The target was a CdiI immunity protein domain-containing protein.

Target sequence: MKNDEKVVSAIFEELFFDNLPRYKNLLSGNLSVGSDAYSKASCVISNLGNEERDAIFSFLKLVIADTASVIFGTVDGSHFPNGIIEDFKLMYGTDEIQGCLQDYFIAQAEAAGTYK

Starting binder sequence: MEEIKKDLEKLMEEVSSEGSLDDSQKNLRKAYYTFVPIKNKFRGKKELRYDPEILETYEKLNKRVSLSAEFDKDLIYDYAKRLYELLSQ

Here is the predicted structure of the unmutated complex.
């Protein structure tokens, strides 16, 4: 596996196989009474049925994917937020890995059903 | 320049040939993958990003063909056509 694919896959796994299930467990497991963002979100979704919760988490997948895609695209030179138009170089050790990060991420997210 | 314009024509034809709204995600997927060559060629022609109208139009199109976007064939067509016109000046 090439280094750009390896880095993208590791980030993808953290975002969708580690972090997203953790958010899902924290928000769906127990009602929370705190004032932090998790407690407030858990309180809001506590009265929803399973279908409504699934819809919310499907939307969270899209938000996470869109966020990562913007970052990868910016580093690759495919997105230009607010006049950020100069080239980036992203080094993994001595290997320059920018260029296809967004494309690899989107392909992996699509294969995992993120956009369905 | 002519290569990007040909790809924009293909994108415009693809989104305008869809008469059905039965599967927005399938249609968006087609538009995105038709846009990928445009994205790659735009990256390679650095002079384009230094023209504010070209850059703004490209970014609007780029956002509308994102797999996370709401599918809107008319906006995709309009931005693709506008970009085509700007590249033809």
């Amino acid at each position: 596996m090439k280094n750009d694919e390896k880095v993208v896959s590791a980030i993808f796994e953290e975002l969708f196989f580690d972090n997203l299930p953790r958010y899902k467990n924290l928000l769906s497991g127990n009602l929370s009474v705190g004032s932090d963002a998790y407690s407030k979100a858990s309180c809001v979704i506590s009265n929803l049925g399973n279908e409504e919760r699934d819809a919310i988490f499907s939307f969270l997948k899209l938000v996470i994917a869109d966020t990562a895609s913007v970052i990868f695209g910016t580093v690759d030179g495919s997105h230009f937020p607010n006049g950020i138009i100069e080239d980036f170089k992203l080094m993994y050790g001595t290997d320059e890995i920018q260029g296809c990060l967004q494309d690899y991420f989107i392909a992996q997210a699509e294969a995992a059903g993120t956009y369905k | 320049m002519e290569e990007i314009k040909k790809d924009l024509e293909k994108l415009m034809e693809e989104v305008s040939s869809e008469g059905s709204l039965d599967d927005s995600q399938k249609n968006l997927r087609k538009a995105y993958y038709t846009f990928v060559p445009i994205k790659n060629k735009f990256r390679g022609k650095k002079e384009l990003r230094y023209d504010p109208e070209i850059l703004e139009t490209y970014e609007k199109l780029n956002k509308r063909v994102s797999l996370s976007a709401e599918f809107d064939k008319d906006l995709i067509y309009d931005y693709a056509k506008r970009l085509y016109e700007l590249l033809s000046q």

Nothing was measured in a laboratory: every structure and outcome was a computed prediction.

On the matter of Arg49Pro, Glu59Phe and Leu67Phe, the first trial, predicted binding suffered greatly. Binder Arg49 had formed a salt bridge with target Asp87, Glu59 had hydrogen-bonded to the backbone of target Phe80, and Leu67 had rested against target Tyr115. Proline may also have disrupted helix 3, but the variant could not be placed reliably on the target. The starting design remained the running best.

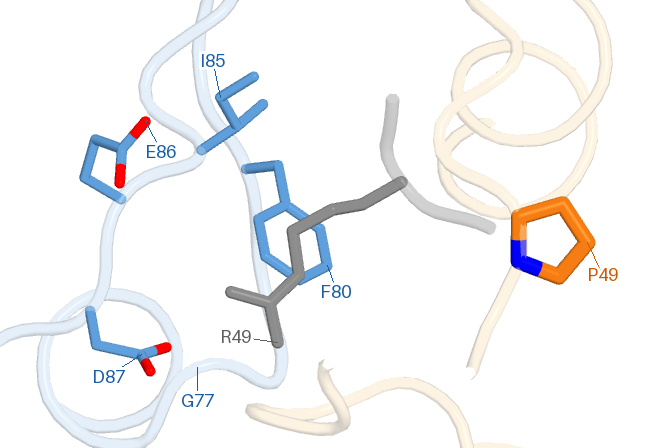
Arg49Pro is overlaid on the earlier pose near target Phe80, Ile85 and Asp87, with the old side chain gray, the new orange and the target blue. These views use one predicted model apiece and draw its polar contacts as dashes; only those that persist from model to model count as bonds in the text.

Lys39Tyr and Ser68Leu were evaluated together, and the prediction was strongly unfavorable. Lys39, in binder helix 2, had paired with target Asp103, while loop residue Ser68 had hydrogen-bonded to the backbone of target Leu62. Neither replacement offered the same chemistry, and no dependable binding arrangement emerged.

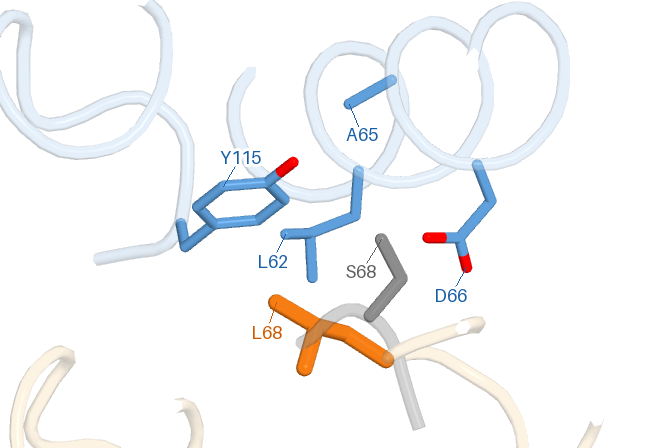
Ser68Leu is shown near target Leu62 and Asp66.

With Arg49His, Asn62Gln and Ser66Val in place, the binder was predicted to fall far below the running best. His49 kept contact with target Phe80 but lost Ile85 and Asp87, plausibly for lack of reach and charge. In binder helix 4, Gln62 held target His79 but lost the backbone of Ser78, and Val66 only grazed the target.

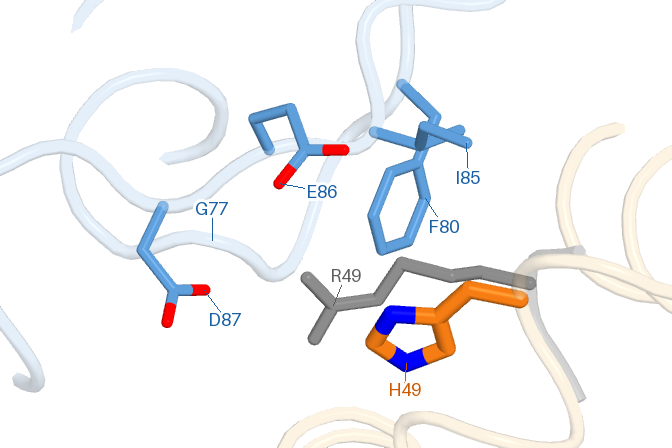
Arg49His is shown near target Phe80, Ile85 and Asp87.

For the variant carrying Gln25Met and Leu55Ala, the computed verdict was neutral. Met25 still lay against target Tyr115 without glutamine's hydrogen bond, and Ala55 no longer reached target Phe80. Both lost contacts appeared dispensable here, but the edits were not kept.

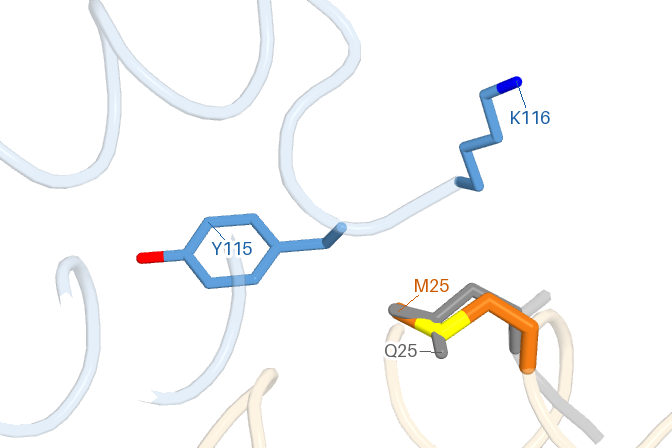
Gln25Met is shown near target Tyr115 and Lys116.

When Arg43Tyr with Leu67Asn was set against the running best, the running best had a large predicted advantage. Binder Arg43 had hydrogen-bonded to the backbone of target Gly99, and Leu67 had offered target Tyr115 a nonpolar surface. The variant's placement was too uncertain to show what the replacements did.

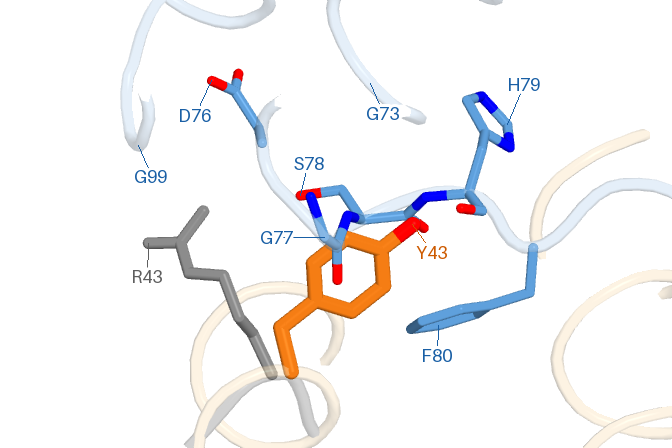
Arg43Tyr is overlaid on the earlier pose near target Gly77 and Gly99.

As for Asn40His and Arg43Lys, both in helix 2, predicted binding improved. Asn40 had scarcely reached target Asp103, whereas His40 hydrogen-bonded to it. Lys43 preserved arginine's contacts with target Gly77 and Gly99. The added bond to a carboxylate was a plausible cause, though neither edit was tested alone. Both entered the running best.

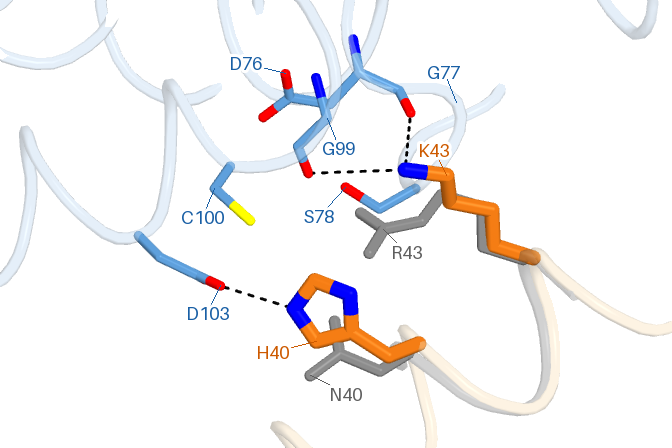
Asn40His and Arg43Lys are shown near target Gly77, Gly99 and Asp103.

Leu28Ala, Lys43Arg and Ser68Lys were evaluated next, and the prediction was unfavorable. Binder position 28 had no lasting target contact, and Arg43 shifted its backbone partner from target Gly99 to Asp76. Lys68 exchanged serine's hydrogen bond to target Leu62 for a salt bridge with target Asp66, while binder Gln25 lost its packing against target Tyr115.

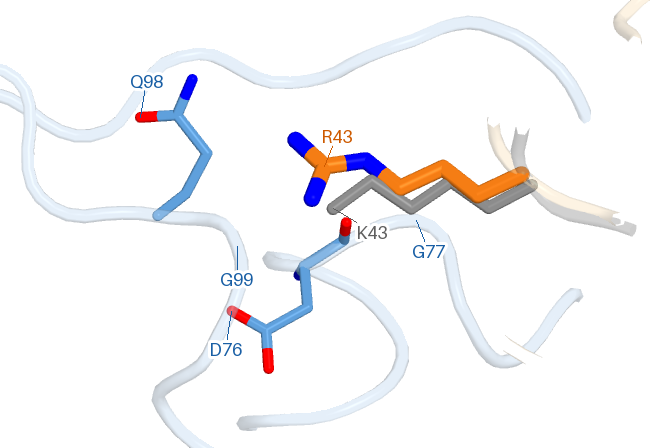
Lys43Arg is shown near target Asp76, Gly77 and Gly99.

With Lys26Ala and Ser68Lys in place, the binder was predicted to underperform the running best. Position 26 lay outside the interface. Lys68 again gained the salt bridge to target Asp66 at the expense of the bond to Leu62, and binder Gln25 again lost its packing.

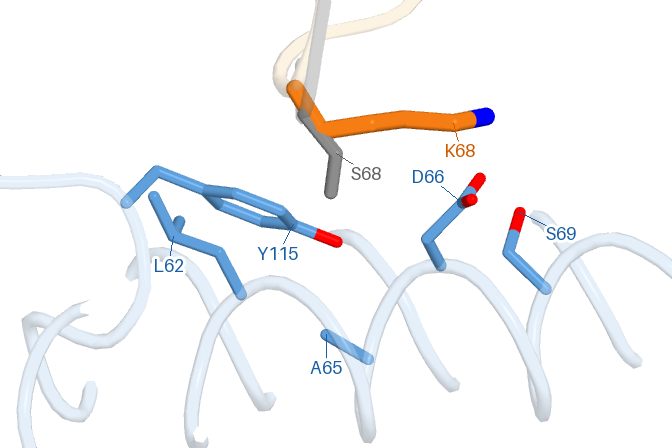
Ser68Lys is shown near target Leu62, Asp66 and Ser69.

The next variant combined Ser20Asp and Leu21Ala, and its computed verdict was neutral. Neither loop position engaged the target steadily before or after, and the running best stood.

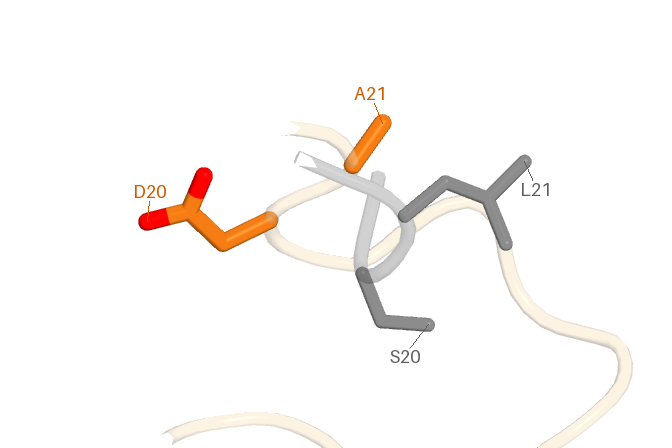
Ser20Asp and Leu21Ala are shown with no target residue close enough to draw.

Between Ser20Asp with Ser68Lys and the running best, the predicted advantage went to the running best. Asp20 stayed clear of the target, and Lys68 repeated its earlier exchange. In this setting, the salt bridge to target Asp66 apparently did not repay the lost hydrogen bond and the lost packing of binder Gln25.

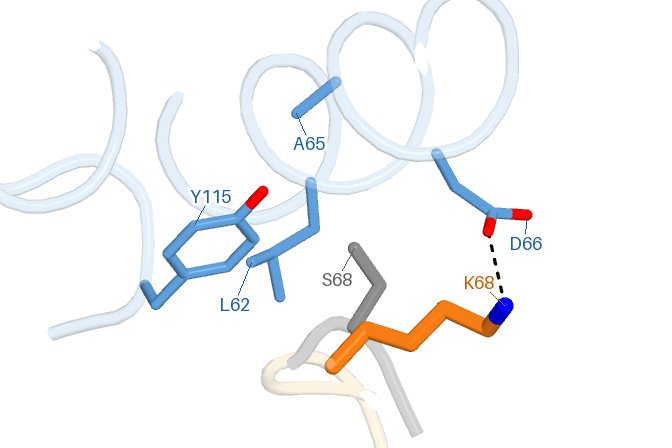
Ser68Lys is shown near target Leu62, Asp66 and Tyr115.

On the matter of Lys43Arg, Ser66Val and Ser68Lys, predicted binding improved. Arg43 bonded to the backbone of target Asp76. Val66 gave up serine's hydrogen bond to target Asp66, and the adjoining binder loop found new contacts. Lys68 now lay against target Leu62 and Tyr115, and the backbones of binder Lys68 and Ala69 both hydrogen-bonded to target Asp66. Binder Leu67 moved from target Ile106 and Tyr115 to Asp66 and Val70.

Because the other two edits had fared worse alongside Leu28Ala, valine may have helped by releasing the target carboxylate to the loop backbone. Yet Ser66Val had also appeared in a much poorer variant, so the gain could be assigned only to the combination. All three edits were carried forward.

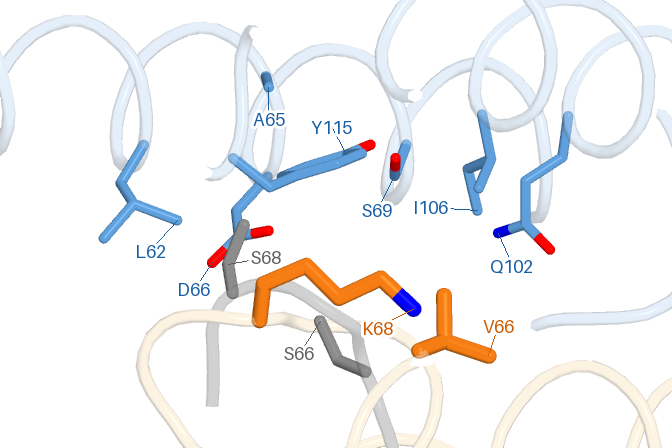
Ser66Val and Ser68Lys are shown near target Leu62, Asp66 and Tyr115.

Gln25Ile and Val66His were evaluated together, and the prediction was unfavorable. Isoleucine could not supply glutamine's hydrogen bond to the backbone of target Tyr115. His66 gained a bond to target Gln102, but binder Ala69 lost its own to target Asp66, suggesting a disturbed loop.

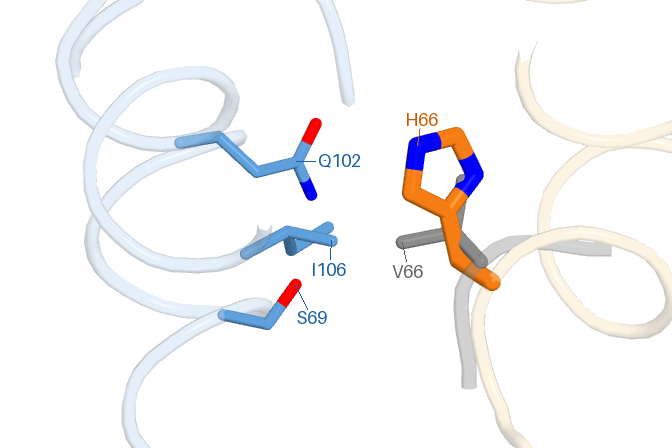
Val66His is shown near target Ser69, Gln102 and Ile106.

With Arg43Lys, Glu59Tyr and Lys68Tyr in place, the binder was predicted to trail the running best. Tyr68 reproduced lysine's contacts. However, Lys43 lost the backbone hydrogen bond to target Asp76, and Tyr59 lost the one to target Phe80 while reaching Pro81. Added packing seemed a poor substitute for those bonds.

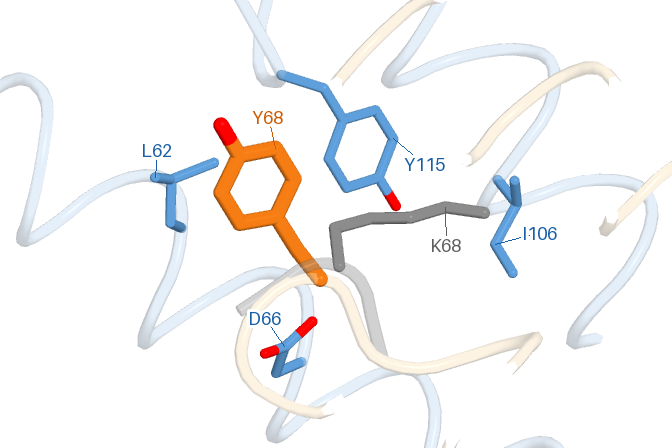
Lys68Tyr is shown near target Leu62, Asp66 and Tyr115.

For Gly19Asn, Gln25Ser and Ile38Val, the computed verdict was destabilizing. The shorter Ser25 only brushed target Tyr115 and lost the backbone hydrogen bond. Binder positions 19 and 38 made no lasting target contact, although effects on the fold could not be excluded.

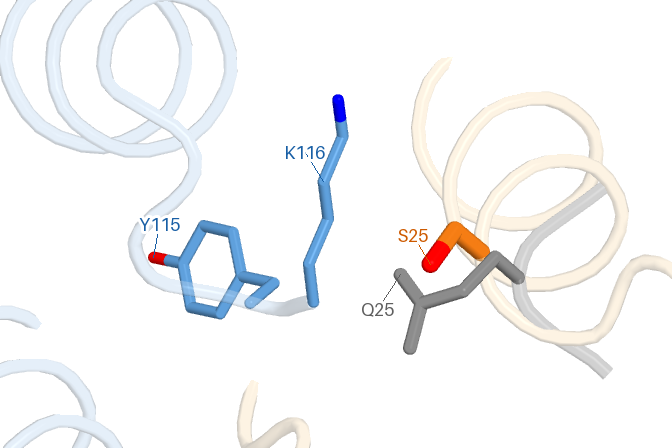
Gln25Ser is shown near target Tyr115 and Lys116.

Comparing Arg49Ala plus Lys68Arg with the running best gave the latter the predicted advantage. Ala49 surrendered nearly all contact with target Phe80, Ile85 and Asp87, and binder Gln25 lost its hydrogen bond. Arg68 kept lysine's contacts and added a salt bridge to target Glu110, apparently too little to compensate.

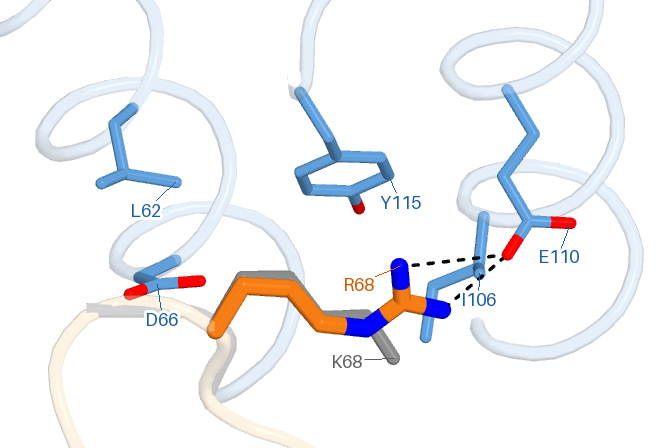
Lys68Arg is shown near target Leu62, Glu110 and Tyr115.

As for Arg49Ile and Ala69Lys, predicted binding suffered. Ile49 preserved the packing against target Phe80 and Ile85, but neither it nor binder Lys46 paired with target Asp87. Binder positions 25, 49 and 69 also lost their hydrogen bonds, so the cost may have been spread over several polar contacts.

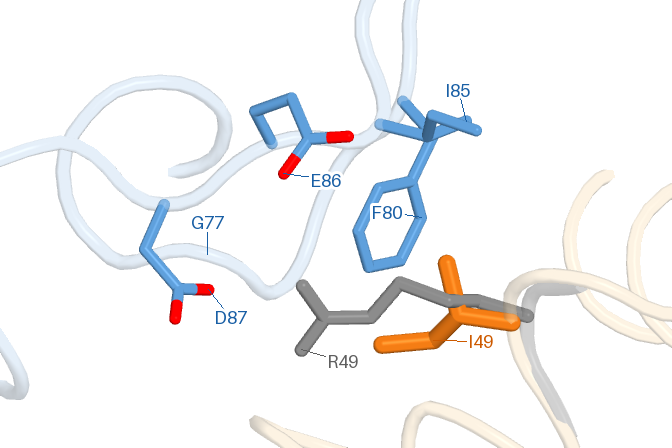
Arg49Ile is shown near target Phe80, Ile85 and Asp87.

Ile4Leu and Ile76Val were evaluated together, and the prediction was neutral. These conservative edits in helices 1 and 5 lay away from the target. Binder Arg29 lost its packing against target Glu110 without evident cost, and the edits were not kept.

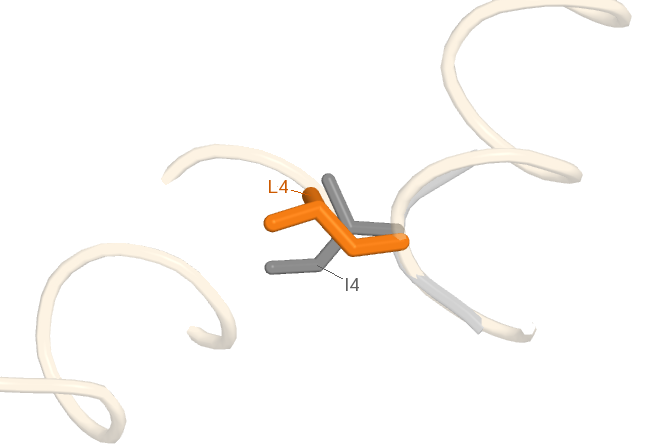
Ile4Leu is shown with no target residue close enough to draw.

With Lys68Gly and Glu70Phe in place, the binder was predicted to underperform the running best. Gly68 retained the backbone hydrogen bond to target Asp66 but had no side chain to lay against target Leu62 and Tyr115. Phe70 made only glancing contact. Lost packing or a more flexible loop could have explained the decline.

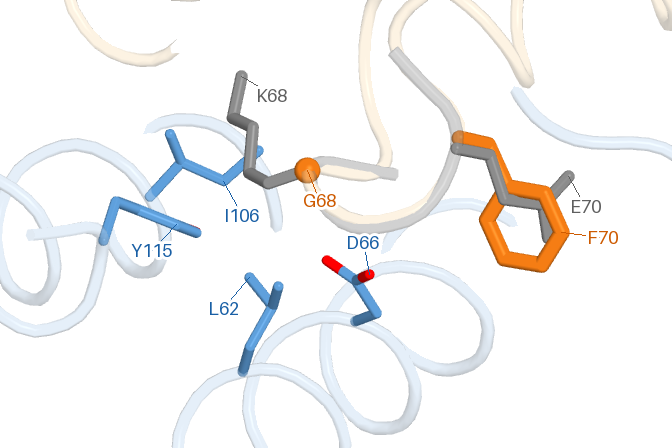
Lys68Gly and Glu70Phe are shown near target Leu62, Asp66 and Tyr115.

For Lys39Arg, Arg43Tyr and Glu59Gln, the computed verdict was strongly destabilizing. Arg39 and Gln59 kept most of their predecessors' contacts, but Tyr43 lost the bond to target Asp76. Binder His40 and Tyr58 also lost hydrogen bonds, to target Asp103 and Ser78 respectively. Both variants containing Tyr43 had now fared very poorly, suggesting that its ring suited this site badly, though it was never tested alone.

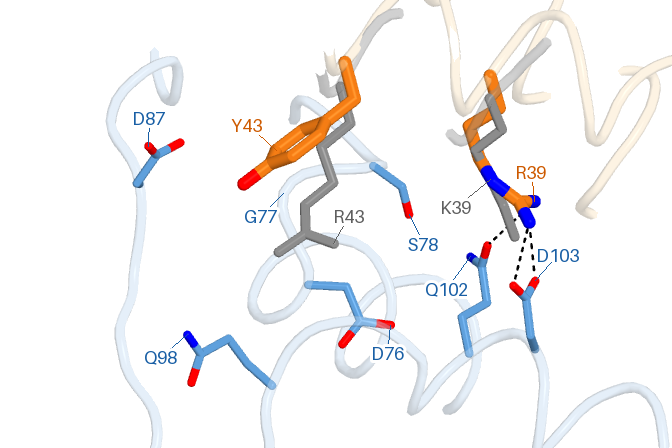
Lys39Arg and Arg43Tyr are shown near target Asp76, Gly77 and Asp103.

The overall best design came from the eleventh trial and was predicted to bind far better than the start, with a confidently modelled interface. It carried Asn40His, Ser66Val and Ser68Lys, position 43 having returned to arginine.

Final binder sequence: MEEIKKDLEKLMEEVSSEGSLDDSQKNLRKAYYTFVPIKHKFRGKKELRYDPEILETYEKLNKRVVLKAEFDKDLIYDYAKRLYELLSQ

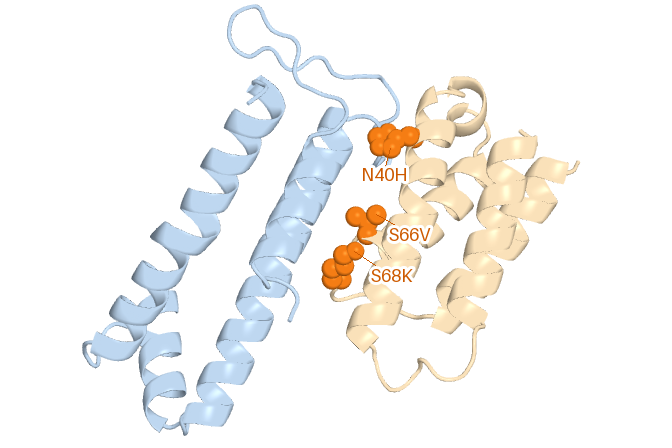
The final complex is shown with the target pale blue, the binder pale orange and the side chains that differ from the start as orange spheres.

The predictions favored a binder that met the target's acidic residues with positive charges and hydrogen-bond donors: Arg29 and Tyr33 for target Glu110, Lys39 and His40 for target Asp103, and Lys46 and Arg49 for target Asp87. Binder Phe42, Tyr50 and Tyr58, never varied, supplied aromatic surface around target Phe80 and Ile85. Exposed target backbone was best served by polar side chains of sufficient reach, including binder Gln25, Glu59, Asn62 and arginine or lysine at 43. Near target Asp66, the favored arrangement combined binder Val66 with Leu67, Lys68 and Ala69, so that the loop backbone bonded to the carboxylate while the long lysine chain lay against target Leu62 and Tyr115.

With the caution that edits always came in groups, the predictions argued against replacing binder Arg49, putting tyrosine at 43, introducing Lys68 while Ser66 remained, or altering the favored loop region with His66, Gly68 or Lys69.